The target was ABC-three component system middle component 2, a protein from Microbacteriaceae. The site was a surface of helices and adjoining loops, approached by a 66-residue minibinder.

Target sequence: MKSPEVPLIPTHDLDGQVSFRAAQLLLGFSVAAQLSVQLPTTDRVATYDFFTAYPFAVLSGDNVGDQRDALRLELVGYSRGQLSYASLGHRFVSRRERIRADLAFLVARGLIAIGEEAFVITDAGEGVADQLQTAYADAYRLAAEIVLVRLSRLSDRALREASARWAGTHWLMLDLFDDVVRPEIGD

Starting binder: EVDIENMTPEELAEFIKSLRERIEATSDDEEKAELRRQKDEAAFLYLFYRQLGDGDADDFDVEEFQ

Computed backbone of the complex, before any changes:
């Protein structure tokens, strides 16, 4: 008798696993509210949230604005080398696959609300976000500002195309739309 | 590599405390900087739990978030 594969129950504590992503996502909602940026779909939320974690991906131009924003990020502790982390693929896939759970967590706690046109942060959510006063949170807020300003003005098509260039099409399209109803009118 | 995302609030508080002790014990500036980065990230998550009431410890450990 050997090798008893009795798994502990390591994955049943979904609150413990989701809490870090939910806290990051809440910061993104707080910044979006301050910028008057709408968050209308799970795809947009997931896209903005991912690039907030990797903001140098959207700062690839030689123009003064990109260089200025890159310097701002470096001053708060971001490094351009972070875009090459071998484990970024795992976080990217995990984040996009789990976005609905993360949003549900925030809704269940009353920190965001589901409107007919957009997800919105609540007064309680703003209150929680305001209490997250660490250097990590401040750097994340700056990244969120940079990403939201740049990406929110893109059409859905332009955003999808830009995201594919920045992060690779393979990862962005995997399994995020498993509940999407396609009217399939033959076009 | 320690995965703070799966820690309970109580485990996070103990982890933060252990990082503070290690920072005080080391003289290597690069190691101190990395330990401080880890502590700040863990504190971010711990503060989130505090705001939700999930890790409602009564200790006044405000310096742990500084």
């Amino acid at each position: 008798m050997k090798s008893p594969e009795v798994p502990l129950i390591p994955t049943h504590d979904l609150d413990g696993q989701v809490s870090f992503r939910a806290a990051q996502l809440l910061l993104g909602f707080s910044v979006a509210a301050q910028l008057s940026v709408q968050l209308p779909t799970t795809d947009r939320v997931a896209t903005y949230d991912f690039f907030t974690a990797y903001p140098f991906a959207v700062l690839s131009g030689d123009n003064v604005g990109d260089q200025r924003d890159a310097l701002r990020l470096e001053l708060v502790g971001y490094s351009r080398g972070q875009l090459s982390y071998a484990s970024l693929g795992h976080r990217f896939v995990s984040r996009r696959e789990r976005i609905r759970a993360d949003l549900a967590f925030l809704v269940a706690r009353g920190l965001i609300a589901i409107g007919e046109e957009a997800f919105v942060i609540t007064d309680a959510g703003e209150g929680v976000a305001d209490q997250l006063q660490t250097a990590y949170a401040d750097a994340y807020r700056l990244a969120a500002e940079i990403v939201l300003v740049r990406l929110s003005r893109l059409s859905d098509r332009a955003l999808r195309e830009a995201s594919a260039r920045w992060a690779g099409t393979h990862w962005l399209m995997l399994d995020l739309f498993d509940d999407v109803v396609r009217p399939e009118i033959g076009d | 590599e320690v995965d703070i995302e799966n820690m309970t609030p109580e485990e996070l508080a103990e982890f933060i405390k252990s990082l503070r002790e290690r920072i005080e014990a080391t003289s290597d500036d690069e190691e101190k900087a990395e330990l401080r980065r880890q502590k700040d990230e863990a504190a971010f998550l711990y503060l989130f739990y505090r705001q939700l009431g999930d890790g409602d410890a009564d200790d006044f450990d405000v310096e742990e978030f500084q």

All structures and binding effects here were computed rather than measured, and could be mistaken.

## Round 1

With isoleucine in place of the binder's Glu5, methionine in place of Phe44 and phenylalanine in place of Leu45, predicted recognition of the target was far poorer. No reliable pose emerged. All three original residues had touched target Phe20, and Phe44 had also nestled among target Ala23, Gln24, Leu27, Leu132, Tyr136 and Ala137. Losing that ring was a plausible cause, though the changes could not be separated.

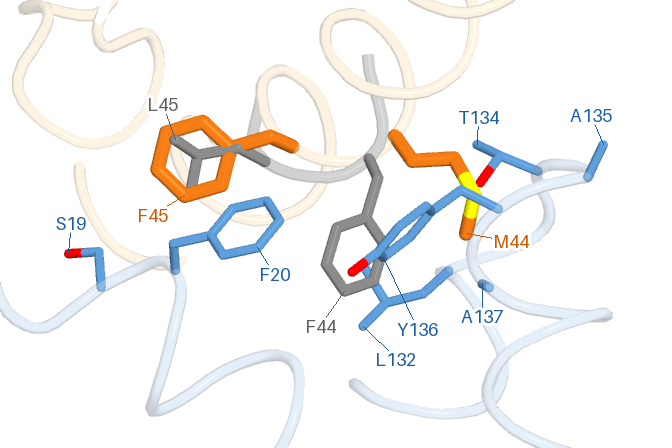
Met44 and Phe45 laid onto the earlier pose near target Ser19, Phe20 and Tyr136, with old side chains gray, new ones orange and target residues blue. In every panel, a dashed line is a polar contact in that particular model; a bond that most other predictions lack is treated as absent in the text.

## Round 2

Histidine in place of binder Leu45, with valine in place of Leu47, was predicted to be strongly unfavorable for binding. Again the pose was uncertain. Leu45 had rested against target Ser19 and Phe20, whereas Leu47 only grazed target residues 131 to 134. A polar ring may have suited Phe20 poorly, but neither change was tested alone.

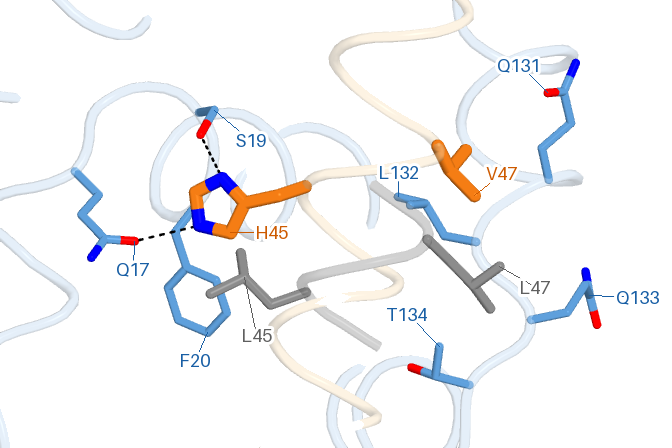
His45 and Val47 with target Ser19, Phe20 and Gln131 to Thr134.

## Round 3

With valine in place of binder Leu52, the modelled interaction was disfavored. Leucine had reached target Phe105, while valine merely brushed target Arg109 and Leu111, apparently too short to meet the ring.

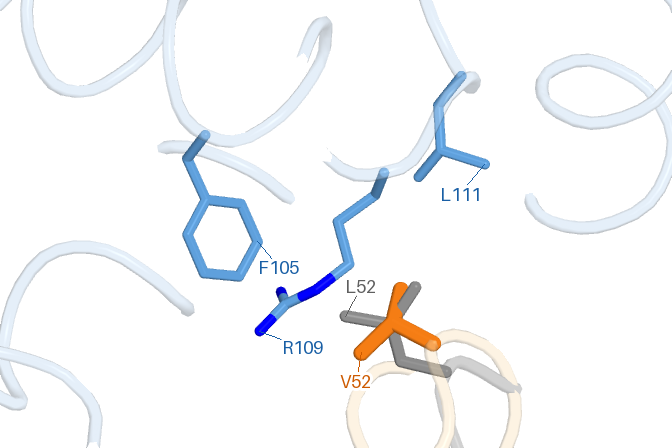
Valine in place of Leu52, with target Phe105, Arg109 and Leu111.

## Round 4

Predicted binding improved with alanine in place of binder Gln51, and this became the running best. Both side chains lay against target Val128 and Gln131. A methyl group probably sufficed there, sparing the cost of confining a flexible, polar side chain.

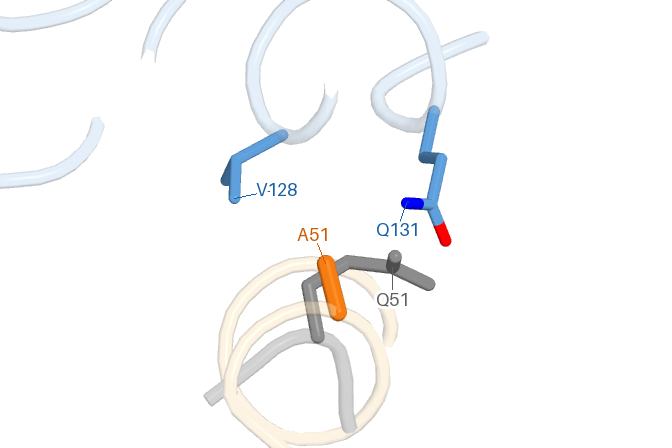
Alanine in place of Gln51, with target Val128 and Gln131.

## Round 5

In the variant with aspartate in place of binder Leu52, predicted recognition was far poorer. Aspartate formed a salt bridge with target Arg109 but gave up target Phe105. New contacts from binder Glu41 to target Phe20 and binder Phe48 to target Leu111 did not compensate. As with valine, the position seemed to need a longer nonpolar side chain.

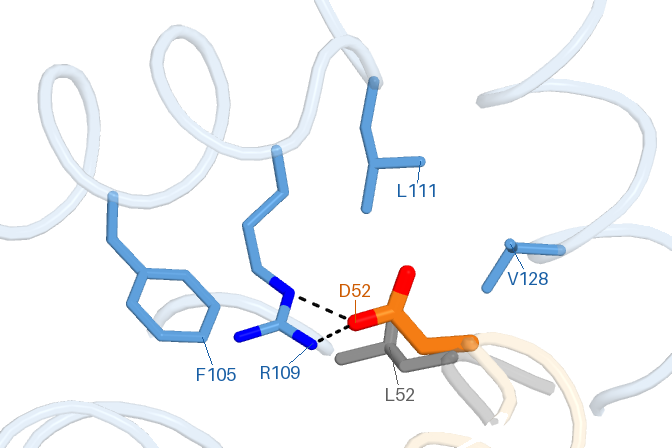
Aspartate in place of Leu52, with target Phe105, Arg109, Leu111 and Val128.

## Round 6

Alanine in place of binder Glu21, with methionine in place of Glu41, had a favorable computed effect on binding, and both were carried forward. Position 21, on the first helix, made no lasting target contact either way. Position 41, on the second, stayed against target Tyr136. Methionine may have suited that ring better than a carboxylate, although the gain belonged to the pair.

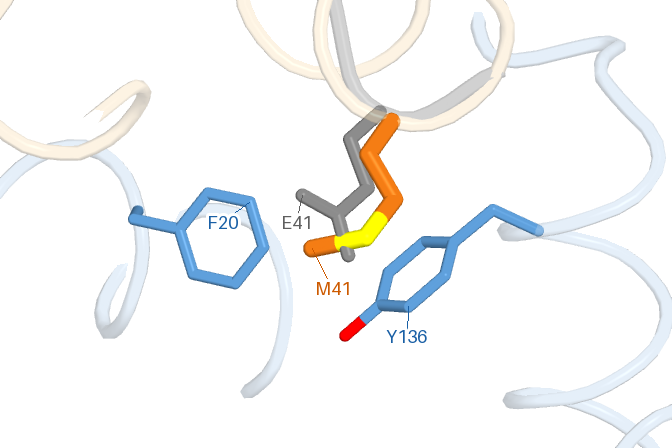
Methionine in place of Glu41, with target Phe20 and Tyr136.

## Round 7

With arginine in place of binder Leu45, the predicted interaction was disfavored. Arginine kept target Phe20 but lost target Ser19, and the binder shifted. Its Met41 gained Phe20, while its Glu5, Phe44 and Leu52 lost target Phe20, Gln24 and Leu111, respectively. The long, charged side chain seemed to seat the helix less well.

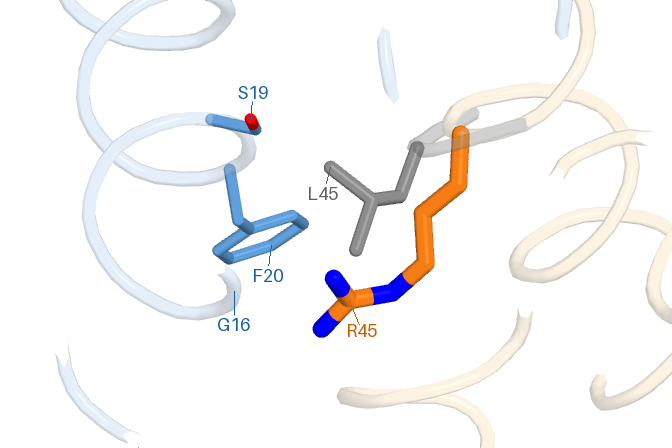
Arginine in place of Leu45, with target Gly16, Ser19 and Phe20.

## Round 8

Predicted binding remained comparable with proline in place of binder Glu5, so the running best stood. Proline kept this loop position against target Phe20, which binder Met41 now also touched. The glutamate's charge appeared dispensable.

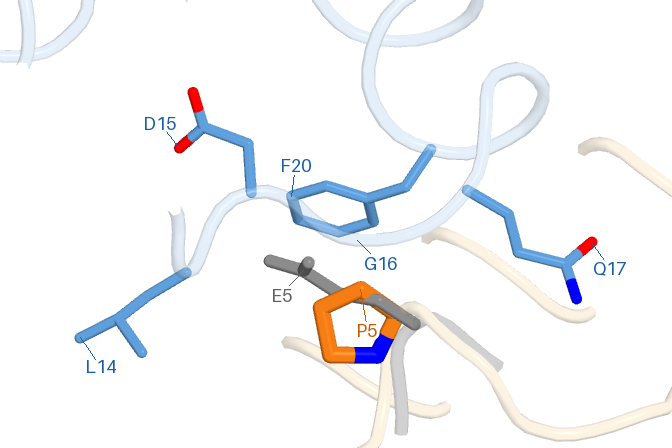
Proline in place of Glu5, with target Leu14 to Gln17 and Phe20.

## Round 9

With glycine in place of binder Glu1, proline in place of Glu5 and leucine in place of Glu34, predicted recognition was better, giving a new running best. The pose moved. Gly1 made a backbone hydrogen bond to target Ser94, where glutamate had held no steady contact. Pro5 left target Phe20 and only skimmed Gln17, while position 34 remained without a stable partner.

Binder Asp3 gained salt bridges to target Arg21 and Arg98, and binder Ile4 bonded backbone to backbone with target Gly16, though binder Phe48 lost target Ser19 and Ala22. The newly anchored N-terminal loop probably helped. Proline alone had been neutral, and no single change could take the credit.

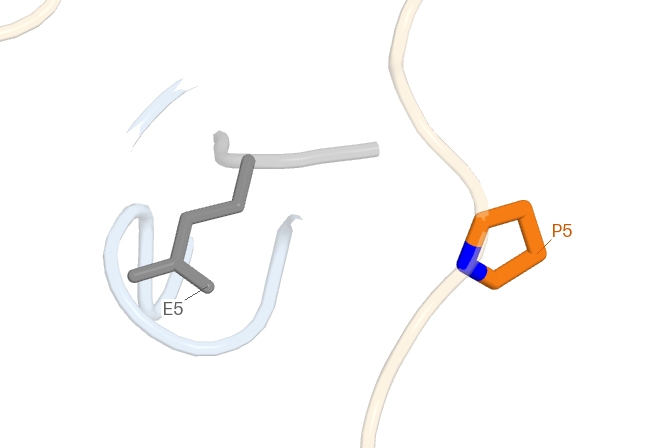
Proline in place of Glu5, with the old binder laid onto the new pose and no target residue near enough to draw.

## Round 10

Methionine in place of binder Leu45, with tryptophan in place of Leu47, was computed to be strongly unfavorable for binding. Met45 retained target Ser19 and Phe20, but Trp47 only grazed target Gln131, Leu132 and Thr134, where leucine had by now settled against Leu132. The binder shifted, bringing its Pro5 onto target Gln17 but breaking its Gly1 hydrogen bond and Asp3 salt bridges. Tryptophan's bulk may have displaced it, though methionine could have contributed.

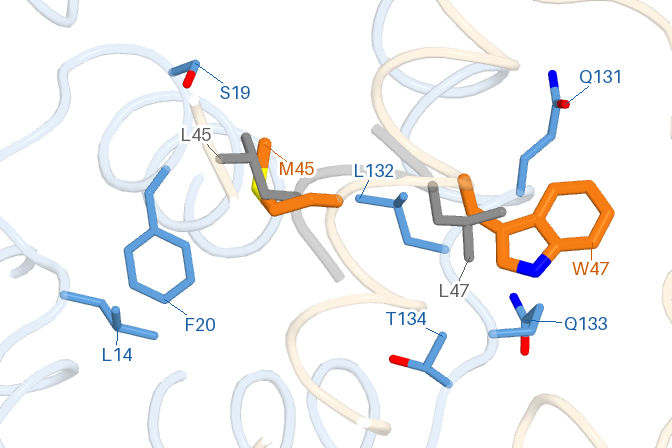
Met45 and Trp47 with target Ser19, Phe20 and Gln131 to Thr134.

## Round 11

With lysine in place of binder Phe44, the modelled interaction was heavily disfavored. No dependable pose was found. The ring had filled a largely nonpolar pocket formed by target Phe20, Ala23, Leu27, Leu132, Tyr136 and Ala137. Lysine would presumably have buried a charge there and, like the earlier methionine, lacked the ring's broad face.

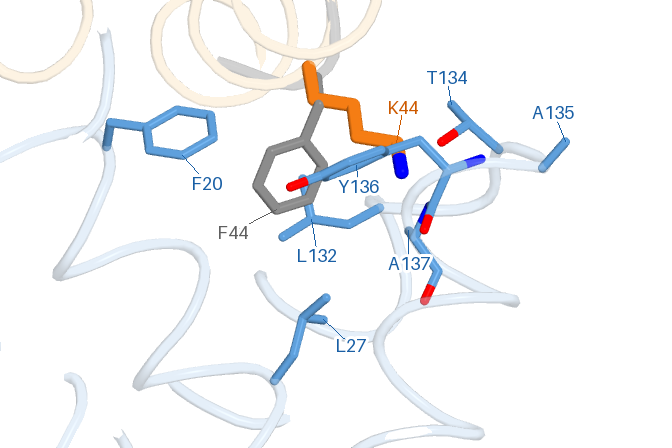
Lysine in place of Phe44, laid onto the earlier pose among target Phe20, Leu27, Leu132 and Tyr136.

## Round 12

Predicted binding stayed comparable with glutamate in place of binder Asp40, and the change was not kept. Both acids had only glancing contact with target Tyr136, so the extra length apparently added nothing.

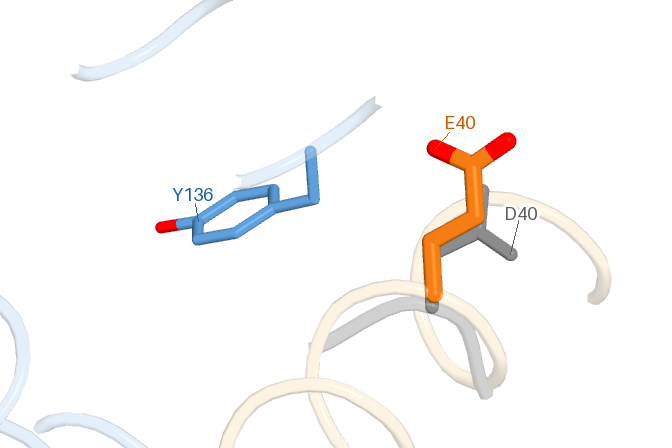
Glutamate in place of Asp40, with target Tyr136.

## Round 13

With glutamate in place of both binder Ala25 and Asp40, predicted recognition was intact, and the running best stood. Position 25, on the first helix, had no persistent target contact before or after, and position 40 still just brushed target Tyr136. Both seemed peripheral.

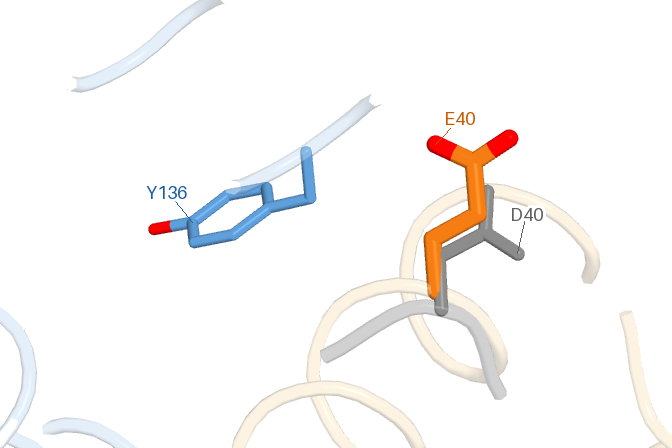
Glutamate in place of Asp40, beside target Tyr136.

## Round 14

Isoleucine in place of binder Ala43 was predicted to be favorable for binding and was carried forward. Neither residue steadily touched the target. Elsewhere, binder Phe15 gained target Leu14 and binder Leu52 gained target Arg109, while binder Leu47 lost target Leu132. The larger side chain may have adjusted the binder's own packing, but the contacts did not directly explain the gain.

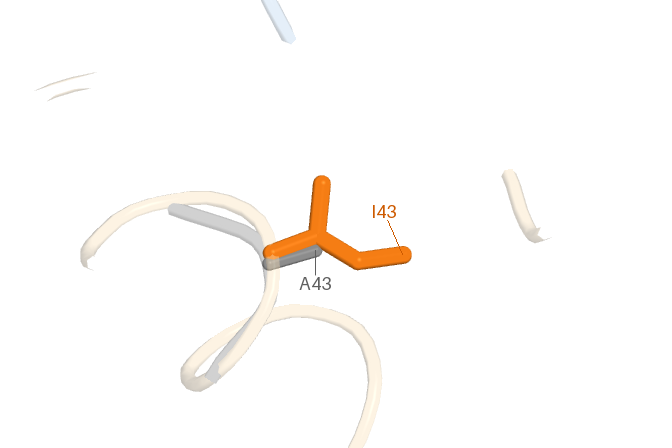
Isoleucine in place of Ala43, with no target residue near enough to draw.

## Round 15

With leucine in place of binder Phe15, the modelled interaction was essentially unaffected, and the change was not kept. This first-helix position traded target Leu14 for His12, and the backbone of binder Leu52 gained a hydrogen bond to target Arg109. Either hydrophobic side chain seemed adequate.

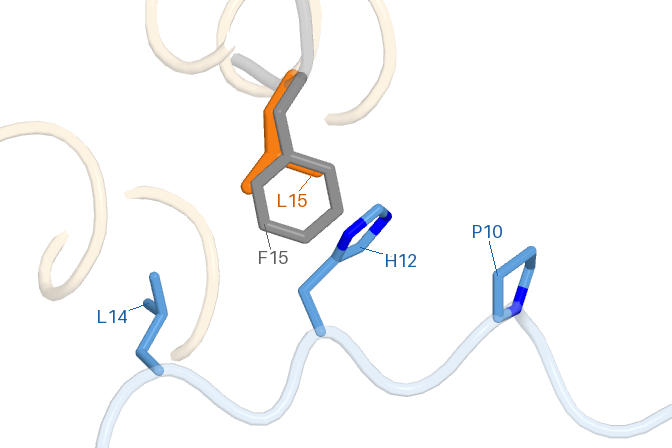
Leucine in place of Phe15, with target Pro10, His12 and Leu14.

## The final design

The overall best came from round 14, carrying Gly1, Pro5, Ala21, Leu34, Met41, Ile43 and Ala51. Its predicted binding was far better than the starting design's, and its interface was modelled with confidence.

Final binder: GVDIPNMTPEELAEFIKSLRARIEATSDDEEKALLRRQKDMAIFLYLFYRALGDGDADDFDVEEFQ

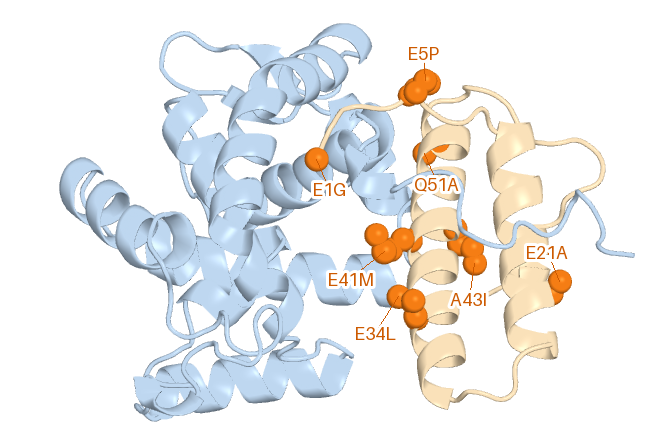
The whole final complex, with the target pale blue, the binder pale orange and side chains that differ from the start as orange spheres.

## What the target wanted

The predictions favored a hydrophobic face on the binder's second helix. It offered phenylalanine at 44 to the pocket by target Phe20, Leu27 and Tyr136, leucine at 45 to target Ser19 and Phe20, and leucine at 52 to target Phe105. Small alanine suited 51, against target Val128. Methionine at 41, introduced with another change, met target Leu14, Phe20 and Tyr136. Binder Phe48, never varied, lay against target Ala23, Phe105, Leu111, Val128 and Leu132.

Polar contacts bordered this face, though their binder residues were never varied either. Asp3 paired with target Arg21 and Arg98, and Asp54 with target Arg109. Asn6 and Tyr49 hydrogen-bonded to target Ser19, and the backbones of Ile4 and Met7 to target Gly16 and Gln17. Binder positions 15, 25 and 40 tolerated the changes tried.

The predictions argued against charge at binder positions 44, 45 and 52, even when it bought a salt bridge, and against shortening Leu52 or changing Leu45 and Leu47 together.